# Binding an exposed strand edge on a DUF4347 domain

An exposed strand edge poses a mixed chemical problem: its backbone can take hydrogen bonds, while the side chains around it offer both oily and polar surfaces. This site, on a DUF4347 domain-containing protein from Eubacteriales, combined such an edge with aromatic rings, a short helix and several loops. The binder was a 69-residue miniprotein. Nothing was measured in the laboratory; all structures and binding effects were computational predictions.

Target sequence: MGAGYHGGFGETAGSKLLSAAGASSSFVGSRAGDNLKQFALRVKAEDGYTDVVIHGNPDTAEYYYNGKWVYPDHRSVALMIKKDVGYKSGPIRLLSCSAGKKDFGFAQNLANKMGVPVKAPTDTLWVWPNGRITIGPNQFTNTGTWRVFKPKKKGNS

Starting binder sequence: QLTIDEALKLVFIVDPNLKVESKDNVKLFPIGDKIYASIKMSKHTFYVYVIGIEDGKYRVIDYFIIEKD

Folding the sequences together gives this model.
Amino acid sequence: MGAGYHGGFGETAGSKLLSAAGASSSFVGSRAGDNLKQFALRVKAEDGYTDVVIHGNPDTAEYYYNGKWVYPDHRSVALMIKKDVGYKSGPIRLLSCSAGKKDFGFAQNLANKMGVPVKAPTDTLWVWPNGRITIGPNQFTNTGTWRVFKPKKKGNS
Amino acid sequence: QLTIDEALKLVFIVDPNLKVESKDNVKLFPIGDKIYASIKMSKHTFYVYVIGIEDGKYRVIDYFIIEKD
Repeated sequence: MGAGYHGGFGETAGSKLLSAAGASSSFVGSRAGDNLKQFALRVKAEDGYTDVVIHGNPDTAEYYYNGKWVYPDHRSVALMIKKDVGYKSGPIRLLSCSAGKKDFGFAQNLANKMGVPVKAPTDTLWVWPNGRITIGPNQFTNTGTWRVFKPKKKGNS
Repeated sequence: QLTIDEALKLVFIVDPNLKVESKDNVKLFPIGDKIYASIKMSKHTFYVYVIGIEDGKYRVIDYFIIEKD
């Protein structure tokens, strides 16, 4: 079962709400049966960023494909971003749980592959009805933060 | 101070058809003068019921949904 369907509360028939208002566009890394749409519809655009909304962990993305969860790496996600509508250039805000937790994890690898800065959270992302985001082990414990990862070679300190 | 059973009793008054698969999915967060009862409905969807005091009694006064990435 594709856990996490939102029951369609406030969901529109089209995907226009997935193109965030403001100066940026959004990519939602999902397939049929993925429930990231409701998360993405609530997120407010951040000027200057292209939003990439995909489930994640410190090392890979996660999405539901062909009846099971798969864990694409930064190279696969980079390809998805470049081929899918909305991304042309510029920094990426990666709305992907814990993608920015490691100093050299998924977010740093993606920044290196894309050649642009990647902004990513250090913990689980929770979106509230008004679009507020908390970053932490639960919805109310906002102990995490956003980190910006600039392109560099692995091991370049 | 509420137990999980007491909180669920209040929740079922306002949402009698709610299916709670396990009490392990229920967490209570006292914040200010309210208690937020968070119920995990799926891997990514959490129902939150706001419990406040009216006329000396606890009752659900609001509810909303929080989505997890």

In the starting model, the binder's fourth strand paired with the target at V127, and its other strands faced target W126, Q139 and F140. Each step mutated the current lead, meaning the best design up to that point, and was compared with it. All mutations refer to the binder.

## The binder's C-terminus and an outlying loop

Step 1 was D69W, at the binder's last residue. The aspartate had rested against target F39, S96, C97 and L125, with hydrogen bonds to H55, C97 and L125. The mutation was a predicted gain for binding and entered the lead. The tryptophan reached into a hydrophobic pocket lined by target L36, F39, A40, V43, V53, L95, L125 and V127, while its backbone bonded to H55, G56, C97 and L125. Removing a charged side chain from such oily surroundings probably helped.

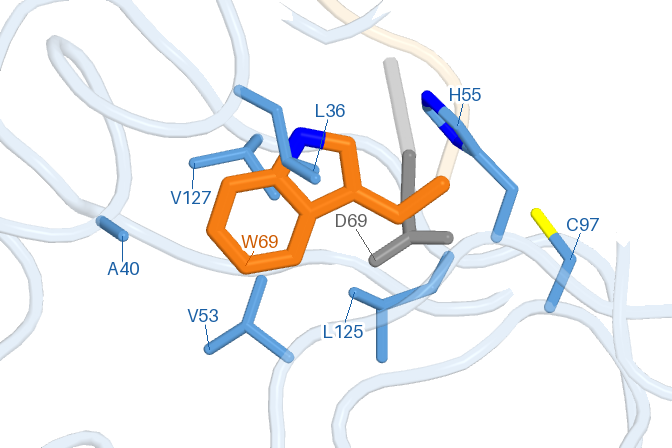
D69W beside target L36, A40, V53, L125 and V127, with the old side chain in gray, the new one in orange and target residues in blue. The close-ups each come from a single predicted structure, whose polar contacts are dashed; the text goes by what most predictions agree on, which may be fewer bonds.

Step 2 was D15E, at a loop residue with no stable target contact. In the model, it neither helped nor hurt binding, and the lead stayed. The glutamate also found no lasting partner, as might be expected of a conservative swap outside the interface.

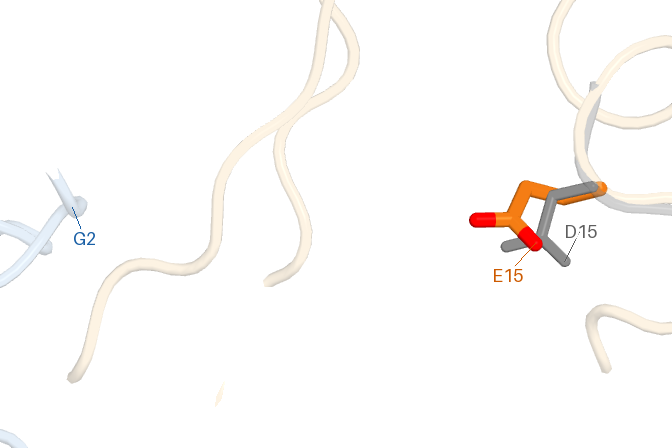
D15E with target G2.

## The first and fourth strands

Step 3, F29L, replaced a first-strand phenylalanine that lay against target N138 and F140. It rendered the binder far less sticky in the prediction and was dropped. The complex could not be modelled with confidence, so there were no new contacts to interpret. Leucine is hydrophobic too, which suggested that the flat ring itself mattered.

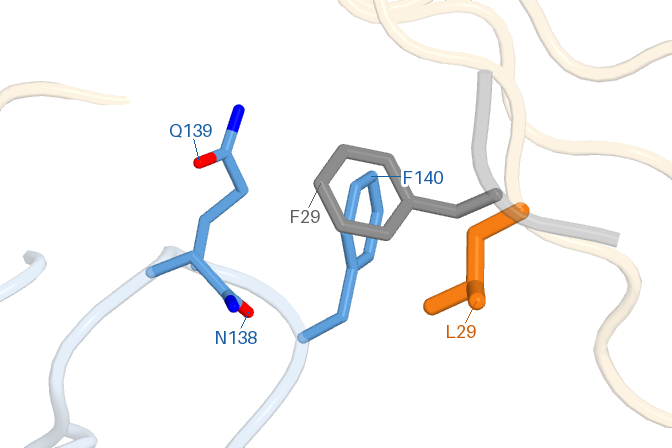
F29L with target N138, Q139 and F140.

Step 4 was Y63K, on the fourth strand. The tyrosine had leaned on target Y5 and H6, with a backbone hydrogen bond to H6. The mutation was expected to raise affinity, and the lead now carried D69W+Y63K. The lysine made no persistent target contact, so the contacts did not explain the gain.

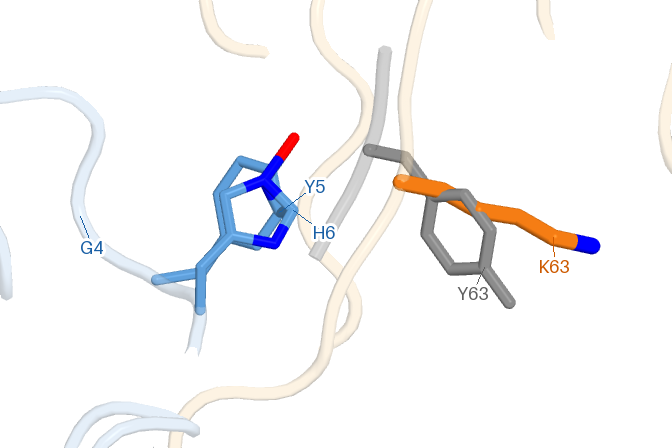
Y63K with target G4, Y5 and H6.

## Around target W126

Step 5 was F46L+K68I. Binder F46, on the third strand, had touched target W126, and binder K68, on the fourth, had lain along C97, T124 and W126. The pair appeared to have no effect on predicted binding and was not kept. The leucine met target W126 and Q139, and the isoleucine only W126. Both still covered the indole with hydrocarbon, which may have been enough.

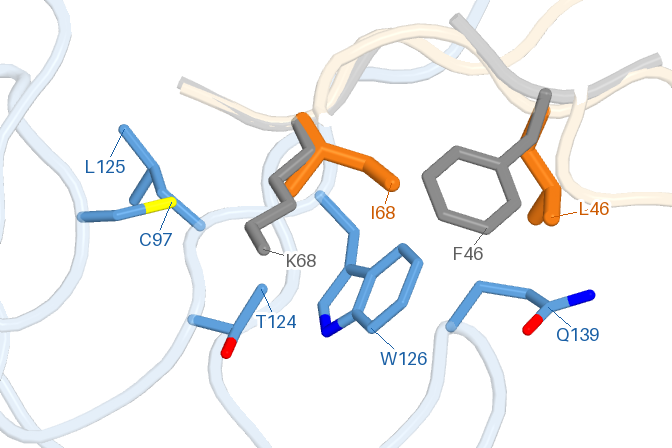
F46L+K68I with target C97, T124, W126 and Q139.

Step 6, F46Y, added a hydroxyl to the ring that rested on target W126. It was computed to be binding-neutral, and F46 stayed. The tyrosine made the same contact, its hydroxyl apparently adding little.

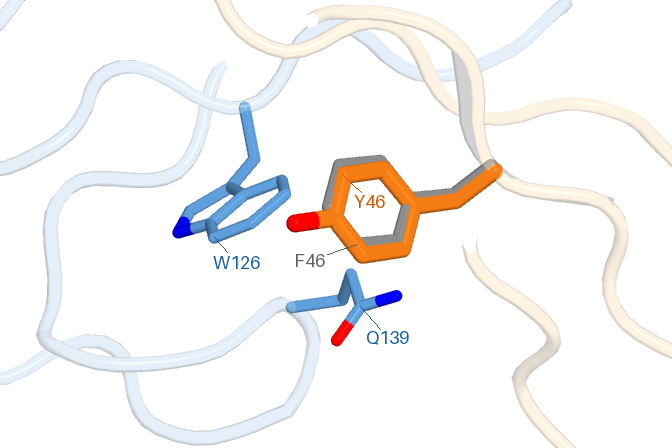
F46Y with target W126 and Q139.

## The periphery and the target F140 patch

Step 7, E21K, reversed the charge of a loop residue with no regular target contact. When binding was modelled, the mutation made no real difference, and it was set aside. The lysine also stayed clear of the target, probably too distant for its charge to matter.

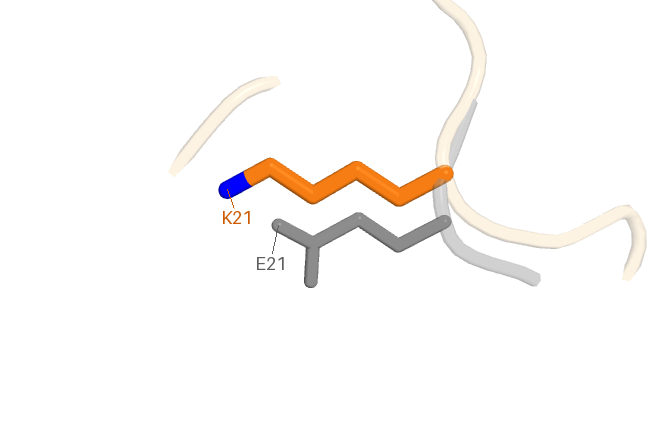
E21K, with no target residue close enough to be drawn.

Step 8, F29Y, returned to the ring on target N138 and F140. It left the binder no more or less sticky in the model and was not adopted. The tyrosine kept both contacts, supporting the idea that an aromatic face suited this patch.

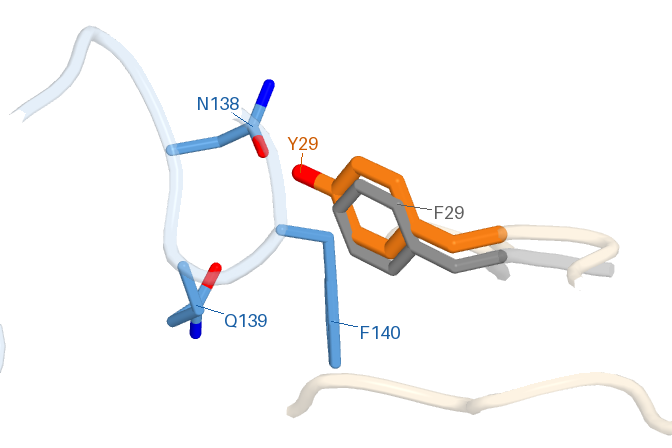
F29Y with target N138, Q139 and F140.

Step 9, D62E, lengthened a fourth-strand aspartate that had touched target Y5. It was expected to leave affinity intact, and the lead was unchanged. The glutamate only grazed target G2, so the Y5 contact seemed dispensable.

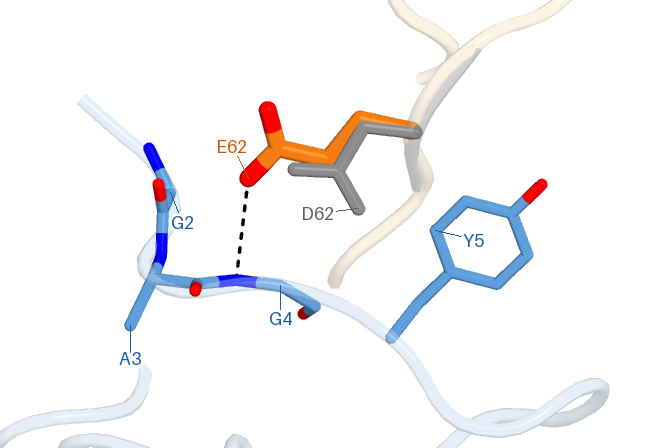
D62E with target G2, A3, G4 and Y5, the old binder laid onto the new pose.

Step 10 was F29Q+S42D. Binder F29 had covered target N138 and F140, while binder S42, in a loop, had no settled partner. The pair appeared to impair predicted binding and was dropped. The glutamine retained only F140, the aspartate formed a salt bridge with target R31, and binder S38 gained contact with F140. Losing the ring was a plausible cause, although neither mutation was tested alone.

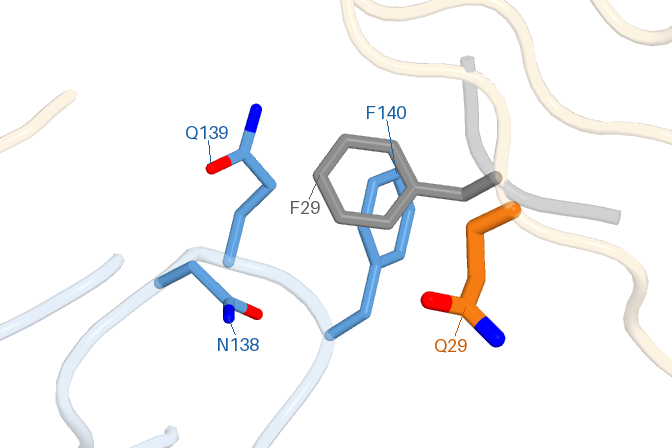
F29Q with target N138, Q139 and F140.

## Along target W126, W128 and P129

Step 11 was F46L+F64W. Binder F46 had sat on target W126, and binder F64, on the fourth strand, on W128 and P129. The pair was a predicted loss for binding and was discarded. The leucine kept W126, but the tryptophan traded P129 for F140, and binder K68 lost target C97. Since F46L had been tolerated in step 5, the bulkier ring at 64 was the likelier cause, though this was not isolated.

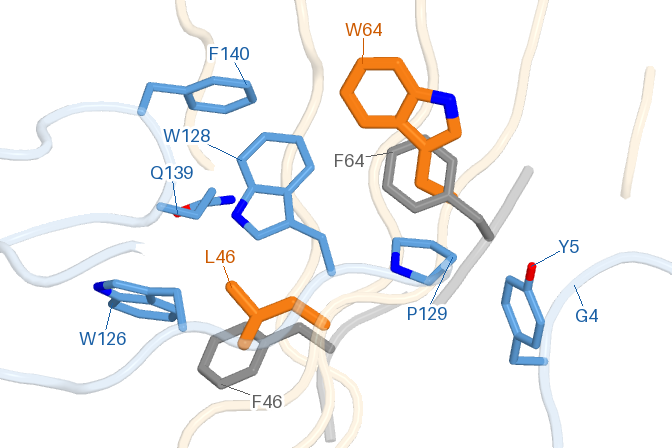
F46L+F64W with target W126, W128, P129 and F140.

Step 12, K68M, removed the charge from the side chain spanning target C97, T124 and W126. By computation it neither helped nor hurt binding, and the lysine stayed. Methionine preserved those contacts, suggesting that lysine contributed mainly through its hydrocarbon stem.

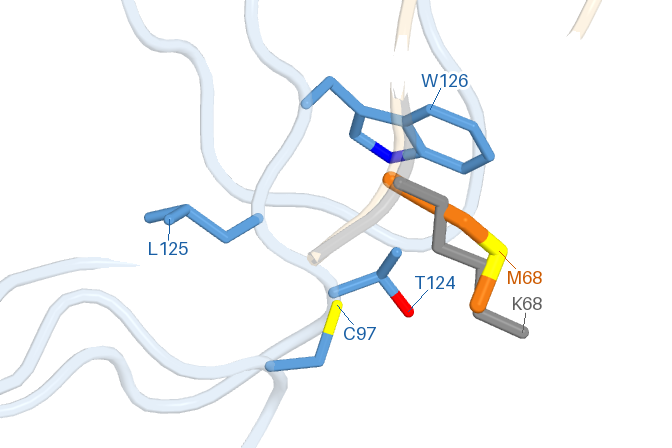
K68M with target C97, T124, L125 and W126.

Step 13 was F64S+I65N. Binder F64 had contacted target W128 and P129, and its neighbor I65 had met F39 on the target's helix. Together the mutations made the modelled binder less sticky, and they were not kept. The serine just brushed P129, and the asparagine made only glancing contact with N35, F39 and P129. Small polar groups probably left these nonpolar surfaces poorly covered.

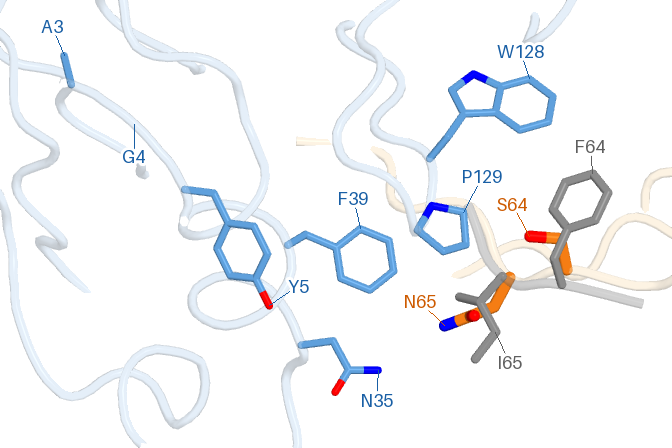
F64S+I65N with target N35, F39, W128 and P129.

Step 14, F46S, removed the ring that lay on target W126. It was expected to lower affinity and was dropped. The serine no longer reached W126 and only skimmed Q139. With leucine and tyrosine both tolerated earlier, the position seemed to need hydrophobic bulk, aromatic or otherwise.

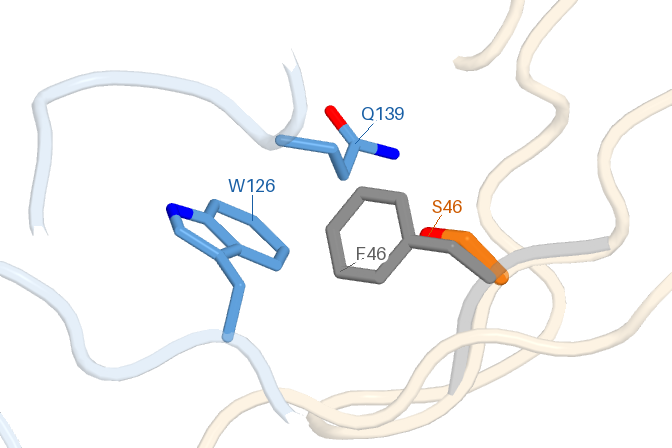
F46S with target W126 and Q139.

Step 15 was I65N alone, replacing the isoleucine against target F39. It appeared to have no effect on computed binding, and the lead stayed. The asparagine had only faint contact with F39 and P129. Tolerance of this mutation pointed to F64S as the main source of the loss in step 13.

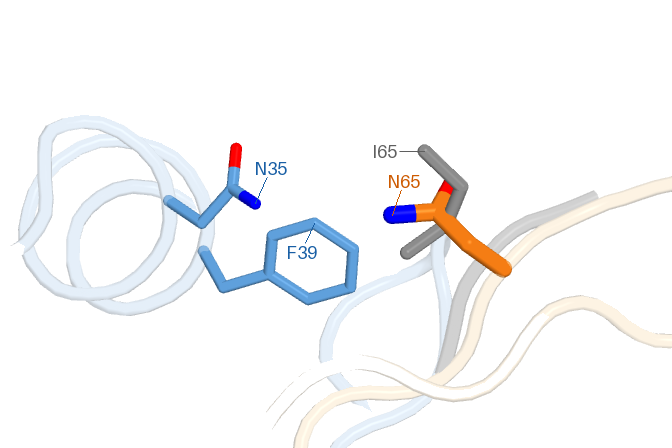
I65N with target N35 and F39.

## Facing target Q139

Step 16, S38Y, replaced a second-strand serine that had hydrogen-bonded to target Q139. It was a large predicted loss for binding and was discarded. The tyrosine pressed against Q139 and F140 without that bond, and binder K68 lost target C97. The ring probably crowded a space suited to a small polar group.

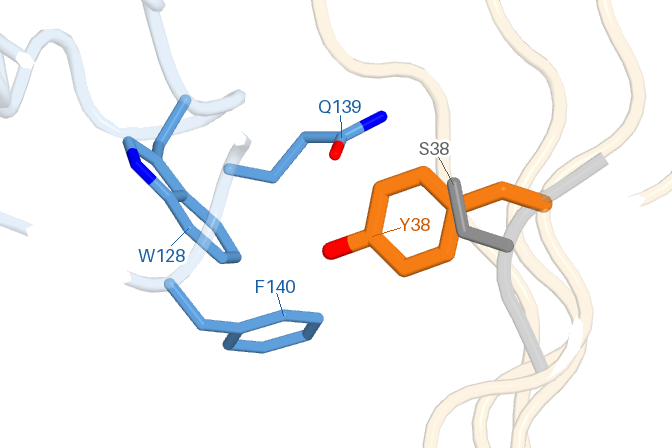
S38Y with target W128, Q139 and F140.

## The pocket and helix around target L36

Step 17 was D5N+W69A. Binder D5, in the first helix, had no consistent target contact, while binder W69 had filled the pocket around target L36, F39, L95 and V127. In the model the pair helped binding, and both mutations entered the lead. The asparagine stayed away from the target. The alanine touched L36, S96 and L125 and kept backbone bonds to H55, G56 and L125.

Filling the pocket therefore seemed unnecessary. A methyl group may have let the terminus settle more easily while still avoiding the original aspartate's charge, but neither mutation could be credited separately.

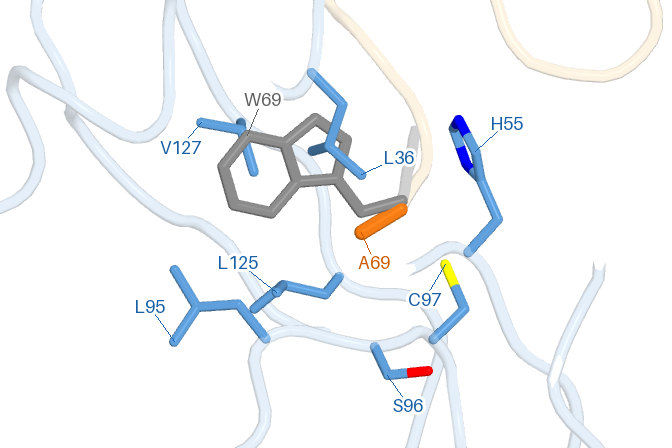
W69A with target L36, H55, L95, S96 and L125.

Step 18, A69V, enlarged the alanine that sat against target L36, S96 and L125. It rendered the binder less sticky in the prediction, so alanine stayed. The valine kept the backbone bonds but lost S96, and binder H44 lost a hydrogen bond to target E62. Binder Y47, K63 and I65 picked up target F9. Branching close to the backbone, which alanine and tryptophan both lack, may have fitted awkwardly.

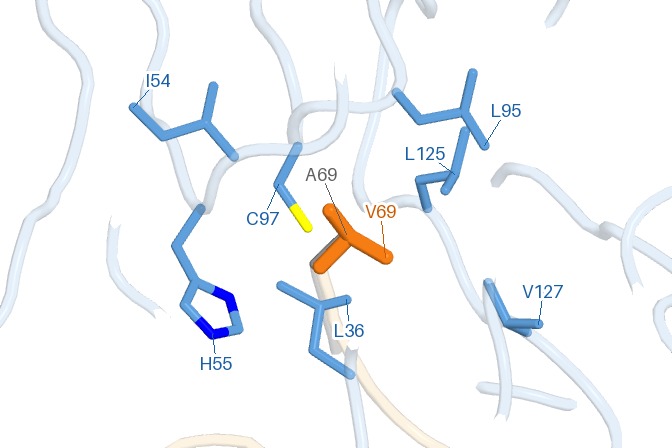
A69V with target L36, H55, L95, L125 and V127.

Step 19, E67D, shortened a fourth-strand glutamate that lay against target N35, L36 and F39, near the like-charged D34, and paired with the V127 backbone. It was expected to lower affinity and was not kept. The aspartate retained the pairing and gained hydrogen bonds to N35 and L36, but lost F39 and remained near D34. The new bonds apparently did not make up for the shorter side chain's poorer packing.

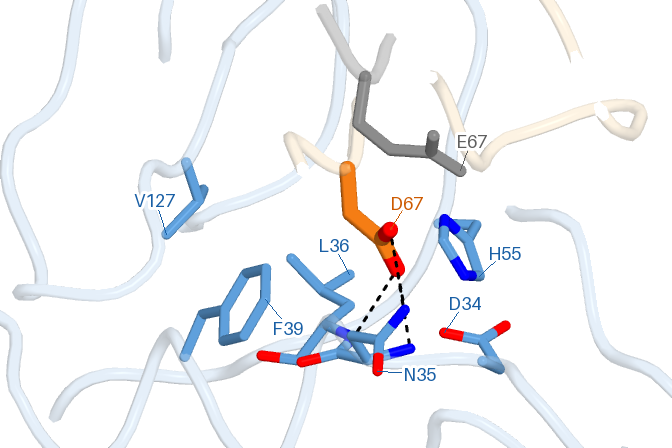
E67D with target D34, N35, L36, F39 and V127.

## The resulting design

The best design was the lead from step 17, which differed from the start by D5N+Y63K+D69A. Its predicted binding was far better than that of the starting binder, and its interface was modelled with confidence.

Final binder sequence: QLTINEALKLVFIVDPNLKVESKDNVKLFPIGDKIYASIKMSKHTFYVYVIGIEDGKYRVIDKFIIEKA

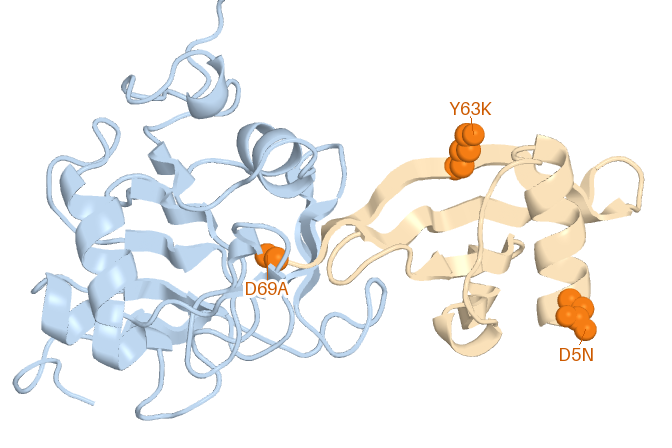
The whole final complex, with the target in pale blue, the binder in pale orange and side chains that differ from the start as orange spheres.

## What the target wanted from a binder

The predictions favored a binder whose last residues made backbone hydrogen bonds to target H55, G56, L125 and V127. Binder position 69 suited an uncharged residue, with alanine (introduced alongside D5N) in the best design and valine doing worse. At 67, glutamate's reach to target F39 was preferred over aspartate.

On the target's aromatic surface, the models favored phenylalanine or tyrosine at binder 29 against F140, a sizeable hydrophobic group at 46 against W126, and phenylalanine at 64 against W128 and P129. Binder 38 suited a serine that could bond to target Q139. Binder I31, Y36, K43, H44 and I66 also made contacts but were never varied.

Binder positions 15, 21, 62, 65 and 68 tolerated the substitutions tried, and lysine beat tyrosine at 63 without a lasting contact. The predictions argued most strongly against leucine at 29 and a bulky ring at 38, and also against serine at 46 and, less directly, serine or tryptophan at 64.